Researcher: What surface of the target does this minibinder cover?

Modeller: A mostly helical face of a DUF2019 domain-containing protein from Eubacteriales, where aromatic and aliphatic side chains lie among polar and charged ones. The 94-residue binder meets it mainly through its first and third helices. Every structure and outcome here is predicted, and none is measured.

Researcher: The target sequence is: MKDYYNTFVDLSLQGCKKDDYADKQKVKKNNAAFKKLYSMQDEMRQNVSEEIWYKLLNHEDDRVKVHAATFCLKINILVEQAIVTLEKIRDDSGDSTISFSAKMVLQLYKDGSLL

The starting binder is: EELDVDKIKKELEKNFEKLRELRKRFRKELKKGDPKEVFKKYKEELKKYIKPVEKLLDILYEYGFQNLIYVLFKSFISSVSKEFAKSKEAYRLR

Folding the sequences together gives this model.
């Protein structure tokens, strides 16, 4: 049995913050985790319940929330909650890279370009 | 020296907004203009704003960075290119 909640969280937490990009090892970990997380999109669409997505959207770490909201928008689940989450991160995150990611996910979603 | 990610983000956002506006104008002019002339005009204008984005994405890829920003903008550029190609093919079939 796969533990999608903890796997999603663990992969999201390897994401670089603004100051991490100078550390090549952290960048390598970020790139590998990002690739794995987004390769699981179709699998998670089929196997992860709305209850788990709701829990991910309410996680304490903004990196987890940005990816969870992105997946929710792409698969059309919890859309209103995903938008509110991204808006809060865009406006309130202390990390400019995470804030920019939330902003761009929202703008691409509004444009119909979030694929 | 440290990669200036904030500068790259600002430039990407700037070109995104220009491409968004250009896409709206393309759709509007295609409805009322000569499609052949509209495709001719907009082919060059799309290149003008797509190329800077592609250059910045090449820099991110060259330094081994793959992150949400990279994927989002690569997807966006692909979406713009596909829309133009589909519209052109639809015109050719009429």
């Amino acid at each position: 049995m796969k533990d999608y909640y903890n796997t999603f969280v663990d992969l999201s937490l390897q994401g670089c913050k603004k100051d991490d990009y100078a550390d090549k090892q952290k960048v390598k970990k970020n790139n590998a985790a990002f690739k794995k997380l987004y390769s699981m999109q179709d699998e998670m669409r089929q196997n992860v319940s709305e209850e788990i997505w709701y829990k991910l959207l309410n996680h304490e770490d903004d990196r987890v929330k940005v990816h969870a909201a992105t997946f929710c928008l792409k698969i059309n689940i919890l859309v209103e909650q995903a938008i509110v989450t991204l808006e809060k991160i865009r406006d309130d995150s202390g990390d400019s890279t995470i804030s920019f990611s939330a902003k761009m996910v929202l703008q691409l979603y509004k444009d119909g370009s979030l694929l | 020296e440290e990669l200036d990610v904030d500068k790259i983000k600002k430039e990407l956002e700037k070109n995104f907004e220009k491409l968004r506006e250009l896409r709206k104008r393309f759709r509007k002019e295609l409805k009322k203009g000569d499609p052949k002339e509209v495709f001719k005009k907009y082919k060059e204008e799309l290149k003008k704003y797509i190329k800077p984005v592609e250059k910045l994405l090449d820099i991110l890829y060259e330094y081994g960075f793959q992150n949400l920003i990279y994927v989002l903008f690569k997807s966006f550029i692909s979406s713009v290119s596909k829309e133009f190609a589909k519209s052109k093919e639809a015109y050719r079939l009429r």

Binder Phe16, in helix 1, lies against target Met104, Gln107 and Leu108. What does Phe16Val do?

Modeller: It is predicted to diminish binding sharply. The model cannot place this variant on the target with confidence. Valine is probably too short to cover the patch under the ring, and it suits a helix less well. Phe16 stays.

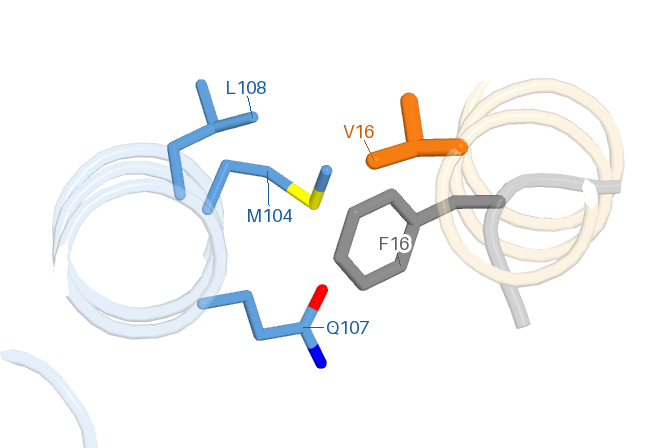
Phe16Val beside target Met104, Gln107 and Leu108, with the old side chain gray, the new one orange and target residues blue. These views use one predicted model apiece and draw its polar contacts as dashes; a bond that most other predictions lack is treated as absent in the text.

Researcher: Ser75, in binder helix 3, only grazes target Leu115. What about Ser75Glu?

Modeller: That variant is predicted to bind far better. Glutamate forms a salt bridge with target Lys74, and both hydrogen-bonds to and rests against target Tyr38. Its length and negative charge seem to reach partners that serine leaves unused. The backbone of binder Tyr61 also gains a hydrogen bond to target Asn31. This becomes the parent sequence, the design that new mutations are made on and compared with.

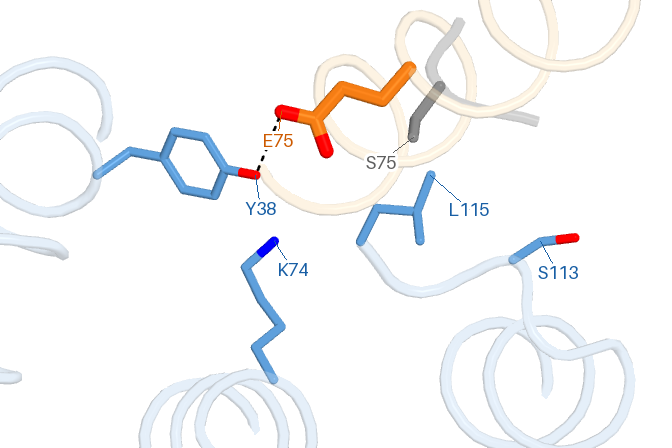
Ser75Glu with target Tyr38, Lys74, Ser113 and Leu115.

Researcher: Binder Asn67, in helix 3, hydrogen-bonds to target Asn31 and the backbone of Asn30, and touches Phe34. How does Asn67Gly fare?

Modeller: It ranks about the same. Glycine holds target Asn31 through a backbone hydrogen bond, and binder Phe65 gains contact with target Phe100, while binder Lys9 and Gln66 lose some contacts. The asparagine side chain appears dispensable, but the parent sequence keeps it.

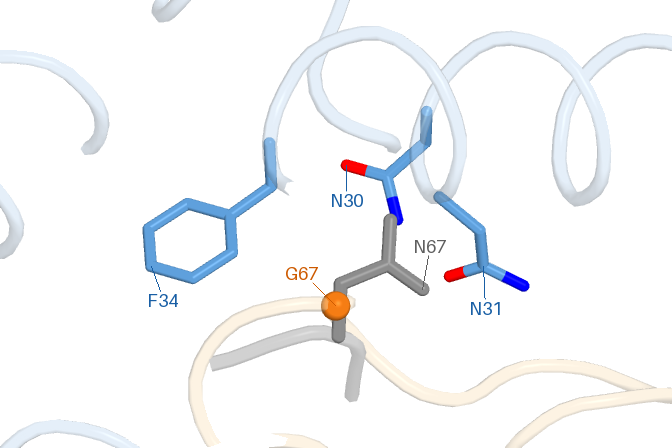
Asn67Gly with target Asn30, Asn31 and Phe34.

Researcher: In binder helix 1, Lys9 hydrogen-bonds to target Ser96 and leans on Thr97 and Phe100. And with Lys9Gln?

Modeller: The mutation is predicted to boost binding. Glutamine keeps only the Phe100 contact. Elsewhere, binder Asp6 gains a salt bridge with target Lys18, and binder Gln66 loses a hydrogen bond to target Ser101. Shedding a positive charge may help on a face that carries several lysines. Gln9 joins the parent sequence.

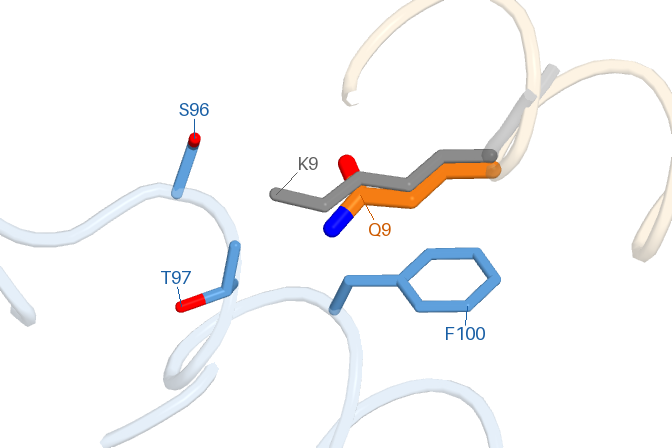
Lys9Gln with target Ser96, Thr97 and Phe100.

Researcher: Ile69Tyr and Phe76Leu come together in binder helix 3. Ile69 sits against target Phe100, Ser101 and Met104, and Phe76 against Leu108 and Ser113. What happens?

Modeller: By the model, this variant is much less likely to bind, and no reliable arrangement of the complex emerges. Tyrosine may crowd a snug site, or leucine may cover less than the ring does, but their effects cannot be separated. Neither is kept.

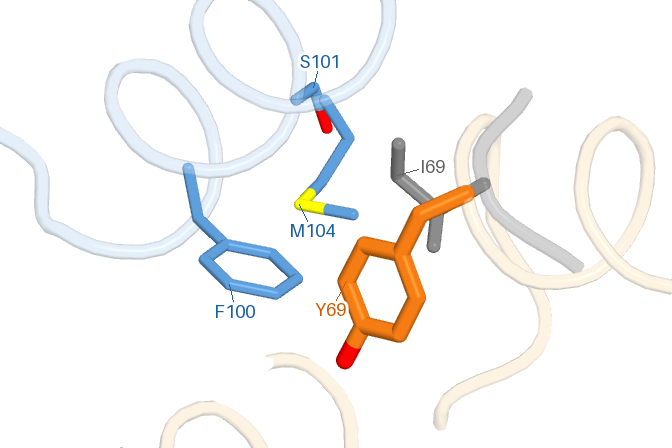
Ile69Tyr with target Phe100, Ser101 and Met104.

Researcher: Binder Leu68, early in helix 3, nestles against target Phe34, His67 and Thr70. What comes of Leu68Pro?

Modeller: It ranks worse. Proline still touches target His67, but trades the other two for Val66 and Val105. Binder Glu75 loses its hydrogen bond to target Tyr38, amid other shifts. The short, rigid ring probably fills the site less well and alters how the helix sits. Leu68 remains.

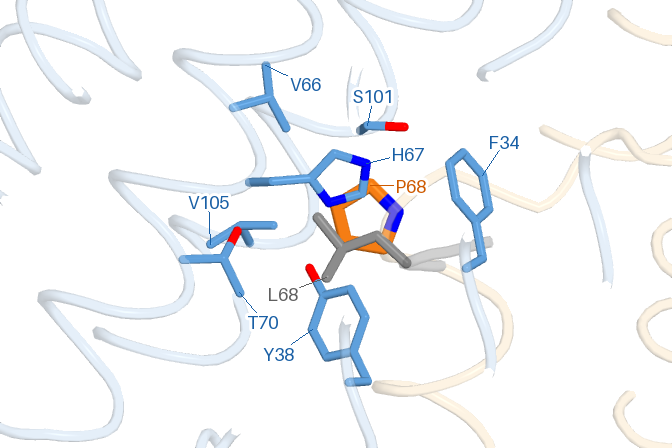
Leu68Pro with target Phe34, His67, Thr70, Val66 and Val105.

Researcher: Glu13, in binder helix 1, forms a salt bridge with target Lys103, hydrogen-bonds to Gln107 and touches Phe100 and Met104. What does the model make of Glu13Arg?

Modeller: It predicts far worse binding. Arginine still contacts target Lys103 and Met104, but the salt bridge and hydrogen bond are gone, and two positive charges now sit close together. Swapping attraction for repulsion is the likely cost, so Glu13 is retained.

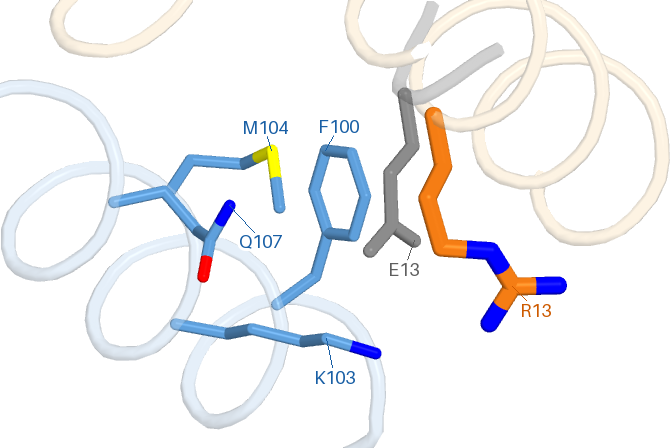
Glu13Arg with target Phe100, Lys103, Met104 and Gln107.

Researcher: Binder Leu72, in helix 3, meets target Leu108 and Leu114. How about Leu72Phe?

Modeller: The variant ranks far worse. The ring keeps both leucines and also reaches target Thr70 and Lys74, while binder Ile69 loses target Met104. The extra bulk may wedge the helix out of position, so touching more residues need not mean fitting better. The parent sequence is unchanged.

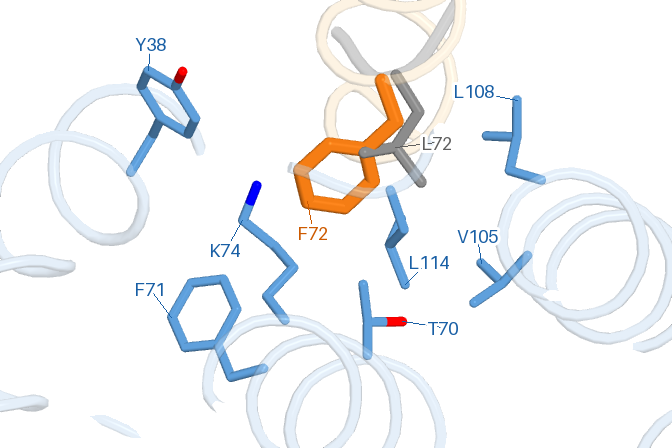
Leu72Phe with target Thr70, Lys74, Leu108 and Leu114.

Researcher: Back at binder Phe16, over target Met104, Gln107 and Leu108, what does Phe16Met give?

Modeller: A large drop in predicted binding. Methionine reaches target Met104 and Gln107 but misses Leu108. Binder Arg23 also loses its salt bridge with target Asp111, and binder Ile69 and Leu72 each lose a hydrophobic contact. Considered alongside valine, this suggests that the site needs the ring's breadth as well as its nonpolar character. The mutation is dropped.

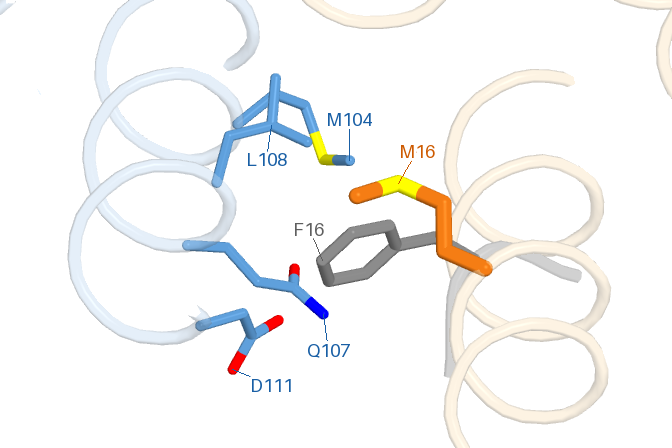
Phe16Met with target Met104, Gln107, Leu108 and Asp111.

Researcher: What of Tyr61Ser with Asn67Trp? In the parent sequence, binder Tyr61 in helix 2 just brushes target Asn31, and binder Asn67 now only skims target Tyr21, Asn30 and Phe34.

Modeller: The pair is predicted to bind worse. Ser61 has no lasting contact, whereas Trp67 hydrogen-bonds to target Asn31 and spreads over Phe34 and Lys35. Those added contacts do not explain the decline, and either mutation could be responsible. Both are set aside.

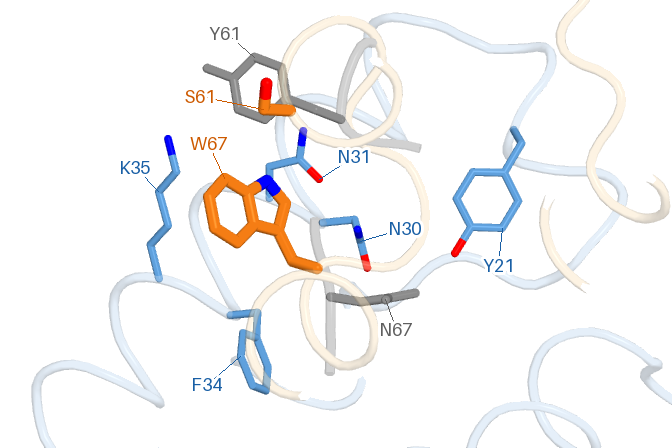
Asn67Trp and Tyr61Ser with target Tyr21, Asn30, Asn31, Phe34 and Lys35.

Researcher: Binder Gln9 rests on target Phe100. Does Gln9Glu change anything?

Modeller: Predicted binding is essentially unchanged. Glutamate, with nearly the same shape, makes the same contact. Across the three residues seen here, losing lysine seems to matter more than gaining a negative charge. Gln9 stays.

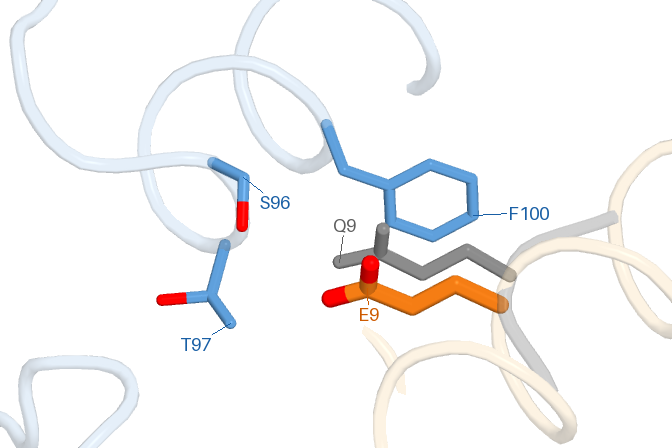
Gln9Glu with target Ser96, Thr97 and Phe100.

Researcher: And Phe16Gln, in place of the binder ring that covers target Met104, Gln107 and Leu108?

Modeller: That variant is far less likely to bind, by the model, which finds no trustworthy placement for it. A polar amide is presumably a poor cover for methionine and leucine. Like the other replacements here, it lacks a broad aromatic face, and the parent sequence keeps Phe16.

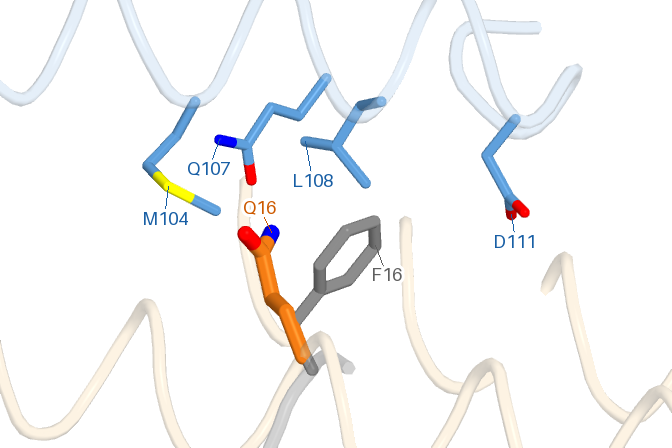
Phe16Gln, laid onto the parent sequence's pose, with target Met104, Gln107, Leu108 and Asp111.

Researcher: Val5Phe is paired with Asn67Trp. Binder Val5, in helix 1, scarcely reaches target Thr97, and binder Asn67 lightly touches target Tyr21, Asn30 and Phe34. How do they do?

Modeller: They rank worse. Phe5 finds no steady partner, Trp67 again engages target Asn31, Phe34 and Lys35, and binder Glu75 stops packing against target Tyr38. Tryptophan is common to both weaker-ranking pairs, which casts suspicion on its bulk, but it never appears alone. Neither mutation is carried forward.

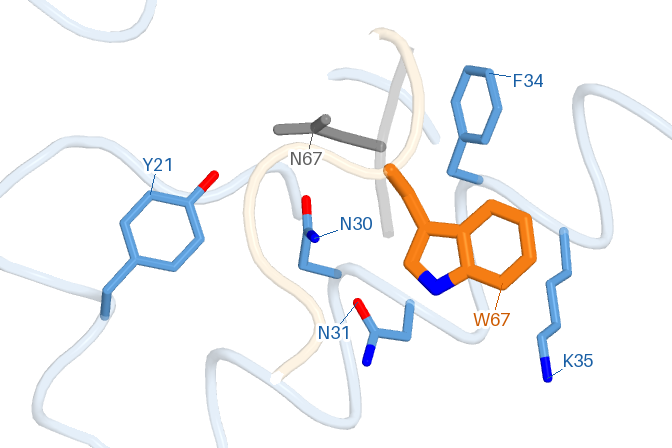
Asn67Trp with target Tyr21, Asn30, Asn31, Phe34 and Lys35.

Researcher: Binder Leu68 contacts target Phe34, His67 and Thr70. What follows from Leu68Arg?

Modeller: It is predicted to diminish binding. Arginine touches target Phe34 and Val66 and hydrogen-bonds to His67 and Ser101. However, binder Glu13 and Ile69 both lose target Met104, and binder Leu72 trades target Leu114 for Val105. As with proline, the Thr70 contact goes and other residues shift, suggesting that leucine's shape seats the helix best. It stays.

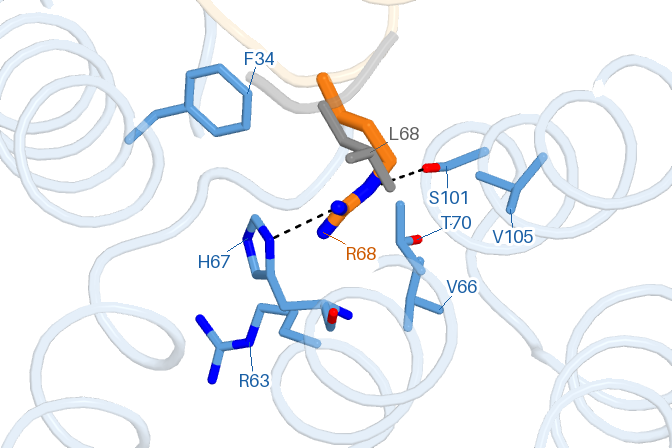
Leu68Arg with target Phe34, Val66, His67, Thr70 and Ser101.

Researcher: Phe73, in binder helix 3, lies on target Met104. What is the effect of Phe73His?

Modeller: The variant is predicted to bind much worse. Histidine makes no consistent contact with the target. Binder Glu13 loses target Met104 too, and the Arg23 salt bridge and Glu75 hydrogen bond from the binder disappear. A smaller, more polar ring probably cannot sustain the hydrophobic cluster around Met104. Phe73 is kept.

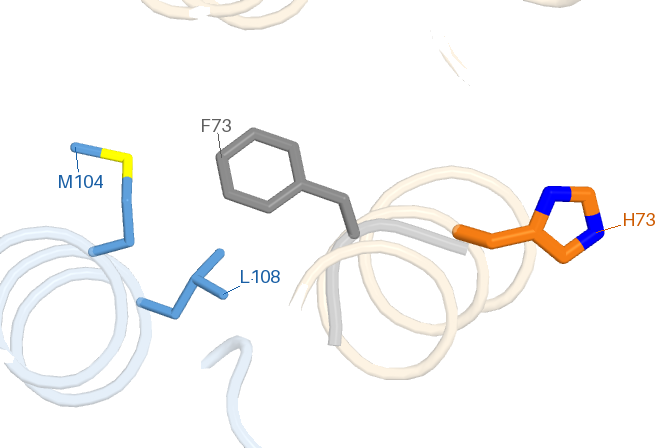
Phe73His with target Met104 and Leu108.

Researcher: Arg20Leu and Arg27Lys both fall in binder helix 1. Arg20 lies against target Asp111 and forms a salt bridge with it, while Arg27 has no regular contact. How does that variant rank?

Modeller: It ranks better. Leu20 still touches target Asp111, without the salt bridge, and Lys27 stays off the target. Binder Gln66 regains its hydrogen bond to target Ser101 and binder Leu72 picks up target Tyr38, while binder Asp6 and Phe65 lose target Lys18 and Tyr21, respectively. The contacts offer no clear explanation, and neither mutation can take the credit alone. Both enter the parent sequence.

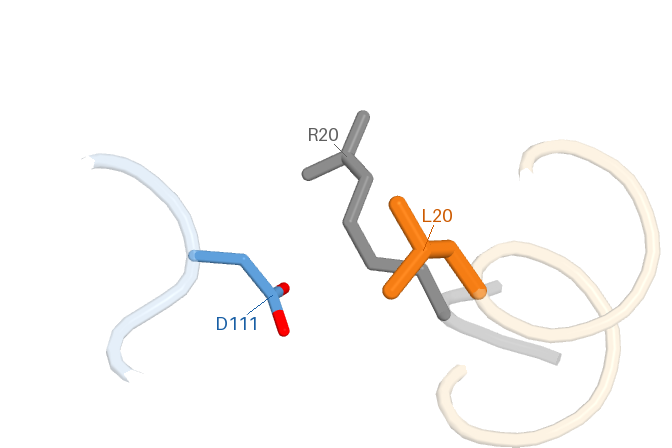
Arg20Leu with target Asp111.

Researcher: Which design comes out best overall?

Modeller: That one, carrying Lys9Gln, Arg20Leu, Arg27Lys and Ser75Glu. It ranks far better than the starting binder, and its interface is predicted with confidence.

Its sequence is: EELDVDKIQKELEKNFEKLLELRKRFKKELKKGDPKEVFKKYKEELKKYIKPVEKLLDILYEYGFQNLIYVLFKEFISSVSKEFAKSKEAYRLR

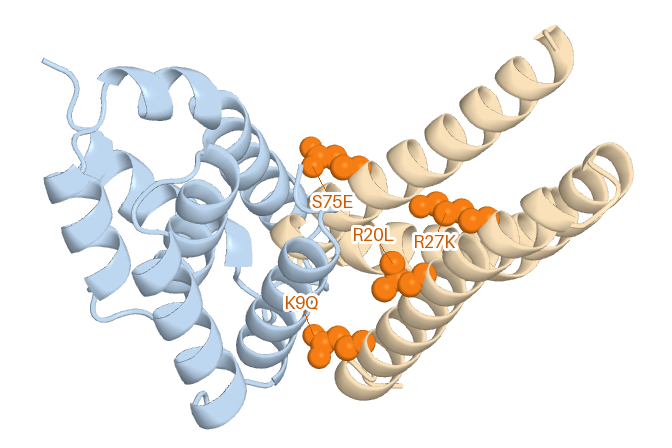
The whole final complex, with the target pale blue, the binder pale orange and the side chains that differ from the start as orange spheres.

Researcher: So what does this target want from a binder?

Modeller: The predictions favor a closely fitted hydrophobic core. That means phenylalanine at binder positions 16 and 73, over the target's Met104 and Leu108 patch, and leucine at 68 and 72, against target Phe34, His67 and Thr70 and against Leu108 and Leu114, respectively. Binder Ile69 and Phe76 belong to that core too, though they are only changed together.

Around it, the predictions favor binder glutamates facing target lysines: Glu13 with Lys103, and Glu75 with Lys74 and neighbouring Tyr38. Binder Arg23 pairs with target Asp111, whereas a salt bridge from binder position 20 appears optional. Position 9 takes glutamine or glutamate, and 67 asparagine or glycine.

They disfavor positive charge at binder positions 9 and 13, smaller or more polar replacements for Phe16 and Phe73, proline or arginine at 68, an aromatic ring at 72 and, less certainly, tryptophan at 67.